# An antibody Fv against an SseB N-terminal domain protein

The surface this antibody covers runs from a short helix, through an acidic loop, to a strand with exposed aromatic and aliphatic side chains. It belongs to an SseB protein N-terminal domain-containing protein from Leucobacter komagatae, and the sequence shown may be one domain of it. Every structure and binding outcome here is computed rather than measured.

Target sequence: MIPPVLYLPMRMSDDGTSGADLRELPDGRRALLAYTALDRLALQCGEEQPWSLVGIEALAELKSEHKFDVVAFDPEIAPQLRVGGKLL

Starting antibody: VH: QVQLQQSAAELARPGASVKMSCKASGYAAKIANIHWVKQRPGQGLEWIGYIYLDTGITEYNQNFKDKTTLTADKSSSTAYMQLNSLTSEDSAVYYCARTRPTLSLAYWGQGTLVTVSA VL: DIVLTQSPASLAVSLGQRATISCRASESVKGEYFNYLNWFQQTPGQPPKLLIYGGSKLESGVPARFSGSGSGTDFSLNIHPMEEDDTAMYFCQQSHEPPWTFGGGTKLEIK

A model of the two together, with the target as the first chain:
Amino acid sequence: MIPPVLYLPMRMSDDGTSGADLRELPDGRRALLAYTALDRLALQCGEEQPWSLVGIEALAELKSEHKFDVVAFDPEIAPQLRVGGKLL
Amino acid sequence: QVQLQQSAAELARPGASVKMSCKASGYAAKIANIHWVKQRPGQGLEWIGYIYLDTGITEYNQNFKDKTTLTADKSSSTAYMQLNSLTSEDSAVYYCARTRPTLSLAYWGQGTLVTVSA
Amino acid sequence: DIVLTQSPASLAVSLGQRATISCRASESVKGEYFNYLNWFQQTPGQPPKLLIYGGSKLESGVPARFSGSGSGTDFSLNIHPMEEDDTAMYFCQQSHEPPWTFGGGTKLEIK
Repeated sequence: MIPPVLYLPMRMSDDGTSGADLRELPDGRRALLAYTALDRLALQCGEEQPWSLVGIEALAELKSEHKFDVVAFDPEIAPQLRVGGKLL
Repeated sequence: QVQLQQSAAELARPGASVKMSCKASGYAAKIANIHWVKQRPGQGLEWIGYIYLDTGITEYNQNFKDKTTLTADKSSSTAYMQLNSLTSEDSAVYYCARTRPTLSLAYWGQGTLVTVSA
Repeated sequence: DIVLTQSPASLAVSLGQRATISCRASESVKGEYFNYLNWFQQTPGQPPKLLIYGGSKLESGVPARFSGSGSGTDFSLNIHPMEEDDTAMYFCQQSHEPPWTFGGGTKLEIK
């Protein structure tokens, strides 16, 4: 079951803007990373990872604003994709 | 460097309302989640609740749900807390604080003193 | 609500010696991966300062003479060696389950 809120790791730009972290899967699809609990985000993305909390109803709006094909829930992140306590 | 700057001390009469601010700056300030904590002299610390600056999602300690209103202006990276129907029990220092994903309150504002005097 | 009981309420320790402060939680504060138990130092007129998070993890910039131990419901903060600047109030705090709660505090001073 998907909870009513999700924790999204956020990618920060040099100008202070942010966006959801999207990753290309091996099959060419783009995935939105989402976590159902913040401690799972901390474990997989790092203790310094910027994040936001969104309502699940916002996924439809995110889909229309961002090009992604699928949502990856609680994905495991390979260690080489983390530096300094956050995603590369 | 992450910083939280709170608004100036407030002097108010019973029954009034006050609204204080907490401006976040530094890394990821626009998406910060801001927690509020009350400390009365000679008493412990009480968690009031939080707000996410970018989405406006809140959670309140039930004891403060009718006393407080948390709002945010994400364009200015500023959280606000309004205290309603002030009594002497509301005289305290109010802190804002910011967490990391470990749910640790790592960054604190300097506090806003509220004095309610008849 | 998870109640945190600190002991002792007041403690005097000689310079160079060990100070130990206990925090007992009424329910486990251990999540799936972390103990959500934090330790703060507070001096008069200042906000709380985070010392230890995750039960035992030292916050960046905090001297190594501070250490935390414990899991689940029983936690300790240790200060060794005790220094003059360590005179302060110390609080434990849990972030496992809302409402987040604080211990009642321990006043630590030089004997």

Numbering is sequential along each chain. Antibody residues are marked heavy-chain or light-chain, and unmarked residues belong to the target. The helix includes L38 to L43, the loop carries E47, E48 and P50, and the strand runs from W51 to V54. Each candidate is built from, and compared with, the reference: the best design so far, initially the starting antibody.

## The heavy-chain loops between helix and strand

In terms of predicted binding, heavy-chain P101H is a large step backward from the reference. This CDR-H3 proline nestles against L38, L41, A42, E47 and W51. With histidine, the model cannot place the antibody reliably. A compact, nonpolar ring probably fits here in a way that a larger, polar one cannot, and proline may also hold the loop in shape.

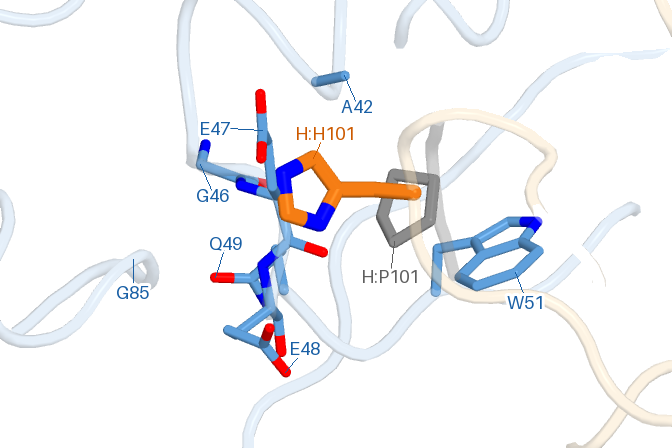
Heavy-chain P101H overlaid on the earlier pose near A42, E47 and W51, with the old side chain gray, the new one orange and target residues blue. These views use one predicted model apiece and draw its polar contacts as dashes; the discussion ignores those that don't recur across predictions.

When heavy-chain K30E is introduced, the modelled complex is much weaker. The CDR-H1 lysine only grazes G16, whereas glutamate forms hydrogen bonds to S18, including its backbone. These contacts do not explain the loss, although adding negative charge near an acidic target may contribute.

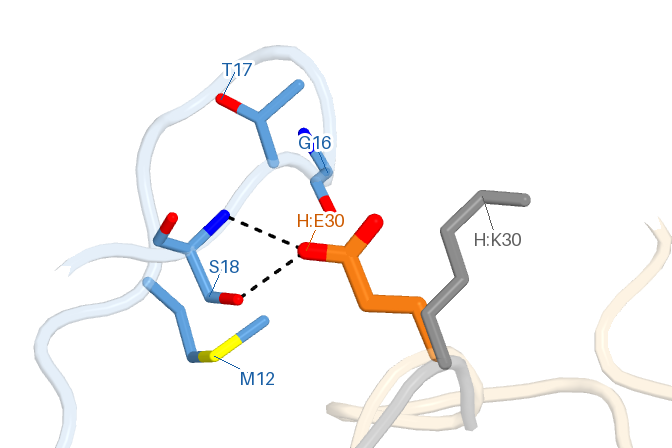
Heavy-chain K30E with M12, G16, T17 and S18.

As for heavy-chain R100W + light-chain Y33N, the antibody is predicted to bind far worse. In the reference, the CDR-H3 arginine forms a salt bridge with E48, and the CDR-L1 tyrosine lies against D39 and L43. The candidate has no dependable docking arrangement. Losing a charge complementary to the acidic loop is a plausible cause, but the two changes cannot be separated.

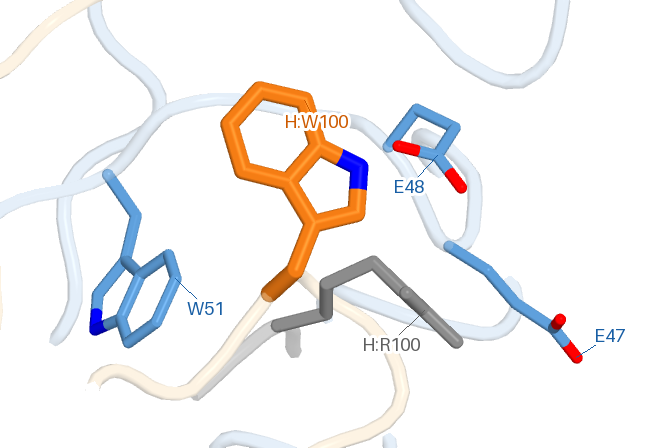
Heavy-chain R100W overlaid on the earlier pose, with E47, E48 and W51.

For predicted binding, heavy-chain T99W is a major setback. The CDR-H3 threonine just reaches W51, and with tryptophan in its place no convincing complex emerges. The double ring is probably too large for the available space.

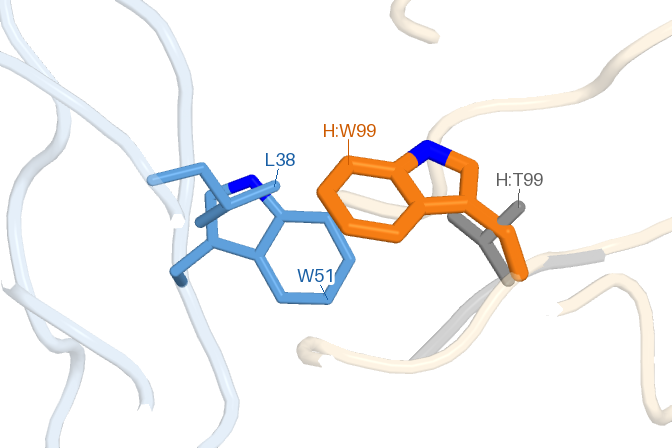
Heavy-chain T99W overlaid on the earlier pose, with L38 and W51.

## The strand and the flanking CDR1 loops

With heavy-chain Y52L, the computed complex is weaker. The CDR-H2 tyrosine hydrogen-bonds to W51 and lies along W51, S52 and L53. Leucine keeps the contacts with S52 and L53 but loses hold of W51. Elsewhere, heavy-chain Y50 meets L53, light-chain Y36 bonds to the D39 backbone, and light-chain E32 no longer sits close to the like-charged D39. These adjustments apparently cannot make up for tyrosine's broad ring and hydrogen bond.

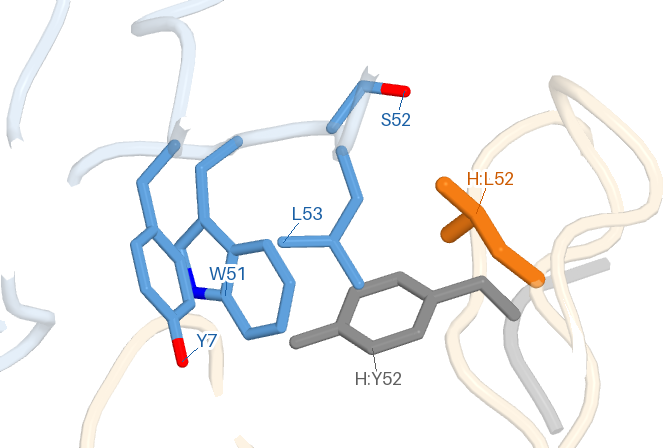
Heavy-chain Y52L with Y7, W51, S52 and L53.

As for heavy-chain Y27F, the antibody is expected to bind about as well as before. Phenylalanine preserves this CDR-H1 position's contacts with M12 and P50 and also reaches K86. The tyrosine hydroxyl therefore seems dispensable, and the reference stays as it is.

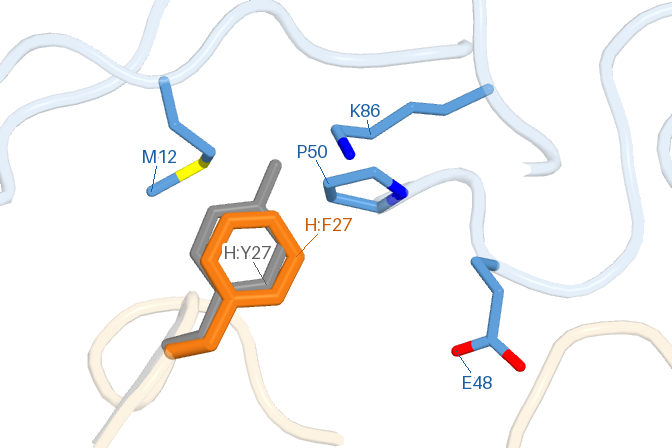
Heavy-chain Y27F with M12, E48, P50 and K86.

In terms of predicted binding, heavy-chain Y52R falls far below the reference. The tyrosine's fit along W51, S52 and L53 gives way to an uncertain placement of the whole antibody. Arginine can donate hydrogen bonds, but its flexible, charged side chain is probably a poor match for this uncharged stretch of strand.

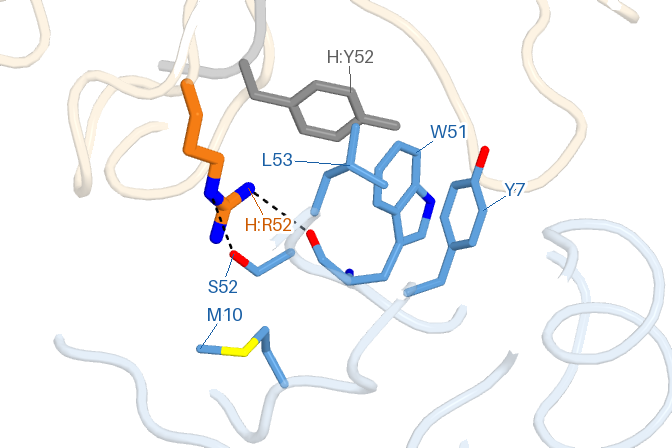
Heavy-chain Y52R with Y7, M10, W51, S52 and L53.

When light-chain Y33H is introduced, the modelled complex is essentially no different. The smaller ring still meets L43 but gives up D39, suggesting that this contact with D39 contributes little. The change is not kept.

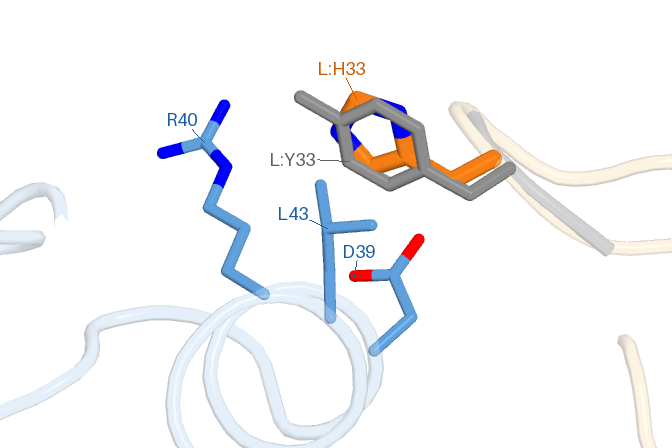
Light-chain Y33H with D39, R40 and L43.

As for heavy-chain Y52T + light-chain Y36N, predicted binding is far worse. Both tyrosines provide close contact and a hydrogen bond, the heavy-chain one to W51 and the light-chain one, in CDR-L1, to D39. With the shorter replacements, the model finds no trustworthy pose. The result agrees with the other losses at heavy-chain position 52, though the light-chain change may share responsibility.

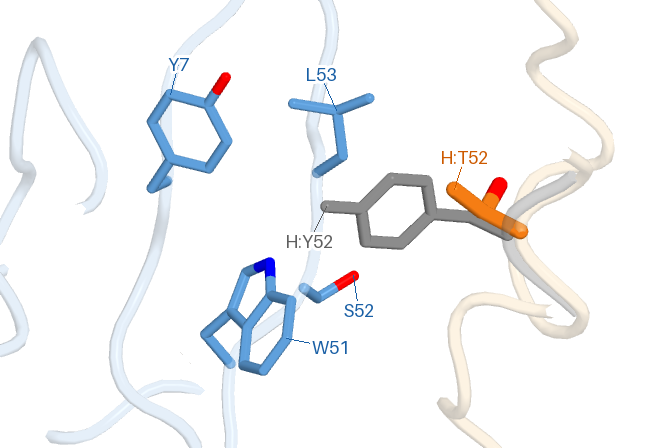
Heavy-chain Y52T with Y7, W51, S52 and L53.

## The helix face and W51

In terms of predicted binding, heavy-chain T99V + light-chain Y36R is an improvement, and it becomes the reference. Valine exchanges threonine's hydroxyl for a methyl group and settles against W51, which threonine only brushes. Arginine replaces the tyrosine's hydrogen bond to D39 with a salt bridge. Light-chain F34 also gains contact with L43, and light-chain Y53, in the framework, with E47. Both changes make chemical sense, one matching a hydrophobic ring and the other a negative charge, but neither can be credited alone.

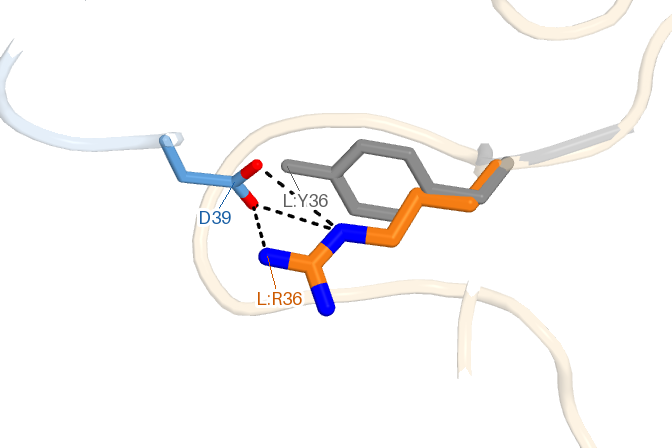
Light-chain Y36R with D39.

When heavy-chain V99L is introduced into that reference, the computed complex is tighter again, and the change is carried forward. Leucine retains W51 and extends to L38. Heavy-chain L103 gains contact with D39 and light-chain Y33 with R40, while light-chain F34 loses L43. Taken with the tryptophan result, this suggests a hydrophobic space that valine underfills, leucine suits and tryptophan overcrowds.

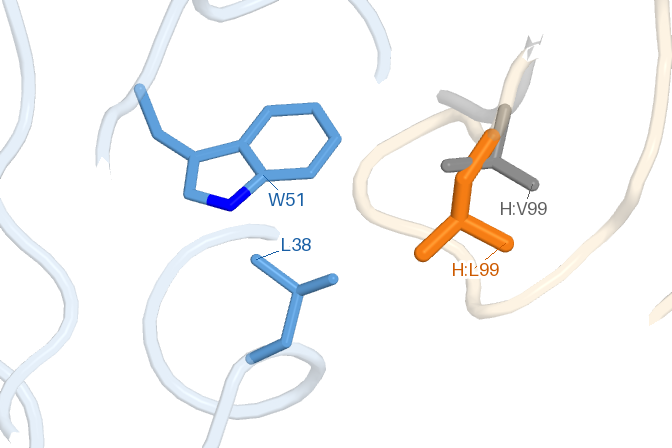
Heavy-chain V99L with L38 and W51.

## The loops around the site

As for heavy-chain Y27N, the antibody is predicted to bind about as well as the reference, which is retained. The tyrosine now rests against M12, P50 and K86, whereas asparagine only skims E48, P50 and K86. Even the aromatic ring seems optional here, so a visible contact need not be an important one.

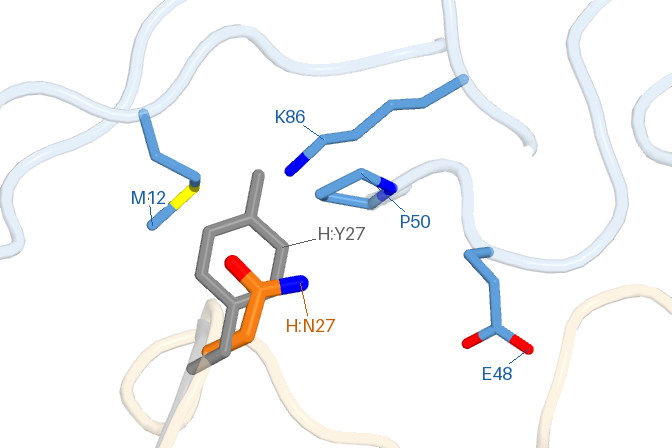
Heavy-chain Y27N with M12, E48, P50 and K86.

For predicted binding, heavy-chain T55F + heavy-chain T102Q is a large step backward. The first threonine, in CDR-H2, hydrogen-bonds to the L53 backbone, and the second, in CDR-H3, sits against E47. No reliable complex is obtained with the replacements. Phenylalanine cannot make that side-chain hydrogen bond, and either larger residue could crowd the interface, so the cause remains unresolved.

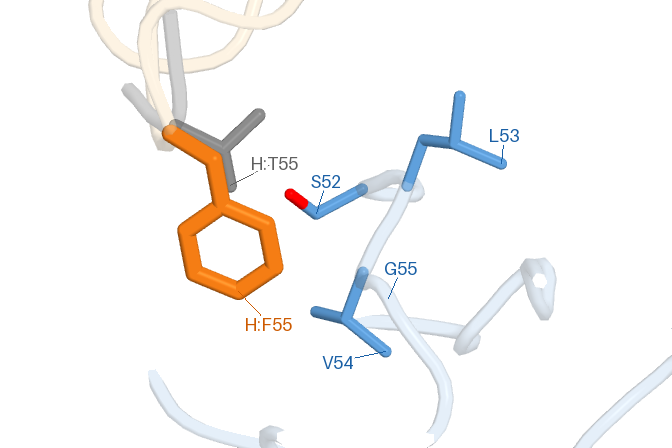
Heavy-chain T55F overlaid on the earlier pose, with S52, L53, V54 and G55.

With light-chain G31Y, the modelled complex is tighter, and this candidate becomes the reference. The CDR-L1 glycine has only a glancing contact with D39. Tyrosine reaches A37 and hydrogen-bonds to R40, while light-chain F34 gains contacts with R40 and L43. Light-chain Y33 loses R40, and heavy-chain T55 loses its bond to the L53 backbone. Better coverage of the start of the helix appears to outweigh those losses.

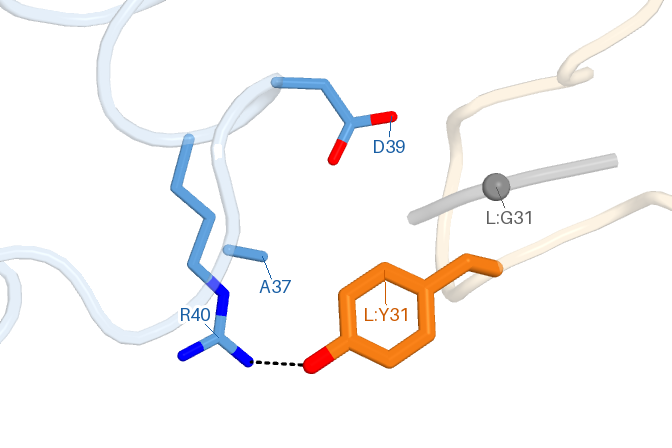
Light-chain G31Y with A37, D39 and R40.

As for heavy-chain Y107Q, expected binding is about the same, and the change is not kept. This tyrosine at the end of CDR-H3 scarcely reaches E48, and glutamine makes no consistent contact with the target. There seems to be little interaction to lose.

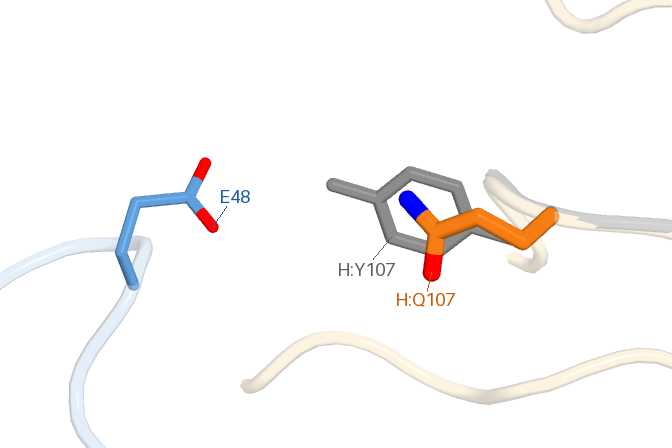
Heavy-chain Y107Q with E48.

In terms of predicted binding, light-chain F34N is neither a gain nor a loss. The CDR-L1 phenylalanine covers D39, R40 and L43, whereas asparagine touches only D39 and hydrogen-bonds to it. Heavy-chain T55 regains the L53 backbone, and heavy-chain L99 picks up L38, a contact that has lapsed in the reference. The new interactions may roughly balance the lost ring, and the reference stands.

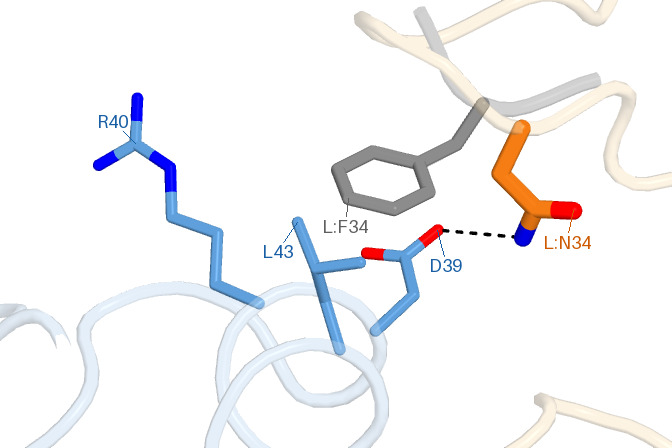
Light-chain F34N with D39, R40 and L43.

When heavy-chain T102I + light-chain F34N is introduced, the computed complex is again little different, so the pair is not adopted. Isoleucine keeps the threonine's contact with E47 and adds A42, while asparagine again trades broad coverage of the helix for a hydrogen bond to D39. Heavy-chain T55 bonds to the L53 backbone, light-chain E32 lies against R40, and light-chain Y33 bonds to the D39 backbone. Since the asparagine alone is also neutral, isoleucine appears tolerated without adding much.

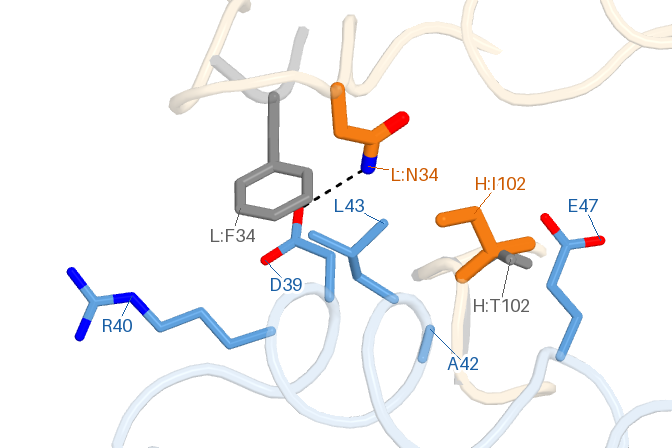
Light-chain F34N + heavy-chain T102I with D39, R40, A42, L43 and E47.

## What the target wants from a binder

The best design overall carries heavy-chain T99L + light-chain G31Y + light-chain Y36R. It is predicted to bind far better than the starting antibody, with a confidently modelled interface.

Final antibody: VH: QVQLQQSAAELARPGASVKMSCKASGYAAKIANIHWVKQRPGQGLEWIGYIYLDTGITEYNQNFKDKTTLTADKSSSTAYMQLNSLTSEDSAVYYCARLRPTLSLAYWGQGTLVTVSA VL: DIVLTQSPASLAVSLGQRATISCRASESVKYEYFNRLNWFQQTPGQPPKLLIYGGSKLESGVPARFSGSGSGTDFSLNIHPMEEDDTAMYFCQQSHEPPWTFGGGTKLEIK

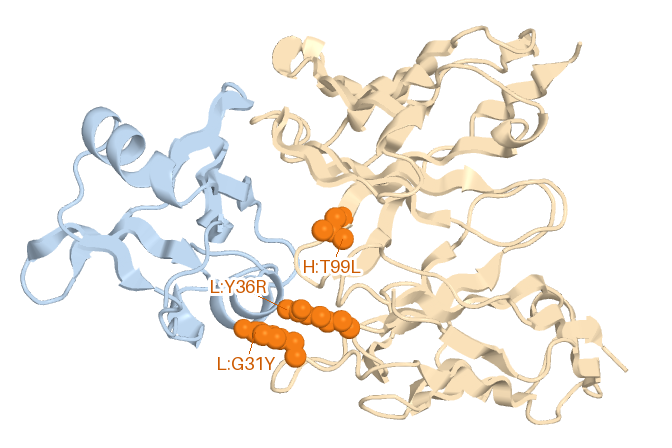
The whole final complex, with the target pale blue, the antibody pale orange and side chains that differ from the start as orange spheres.

At the centre, the predictions favor a close hydrophobic fit around L38 and W51, with proline at heavy-chain 101 and leucine at heavy-chain 99. Along the strand, they favor tyrosine at heavy-chain 52, which combines a broad ring with a hydrogen bond to W51.

Around this core, the favored design complements the target's charges. Light-chain R36 pairs with D39, heavy-chain R100 with E47 and E48, light-chain K57 with E47, and light-chain E32 with R40, although none of these pairings is tested in isolation. Tyrosine at light-chain 31 extends the interface to A37 and R40. Heavy-chain 27 and 107 and light-chain 33 and 34 tolerate the single substitutions tried.

The predictions argue against histidine at heavy-chain 101, a side chain as large as tryptophan at heavy-chain 99, glutamate at heavy-chain 30, and giving up the tyrosine at heavy-chain 52. They also disfavor heavy-chain R100W + light-chain Y33N and heavy-chain T55F + heavy-chain T102Q, without showing which member of each pair is responsible.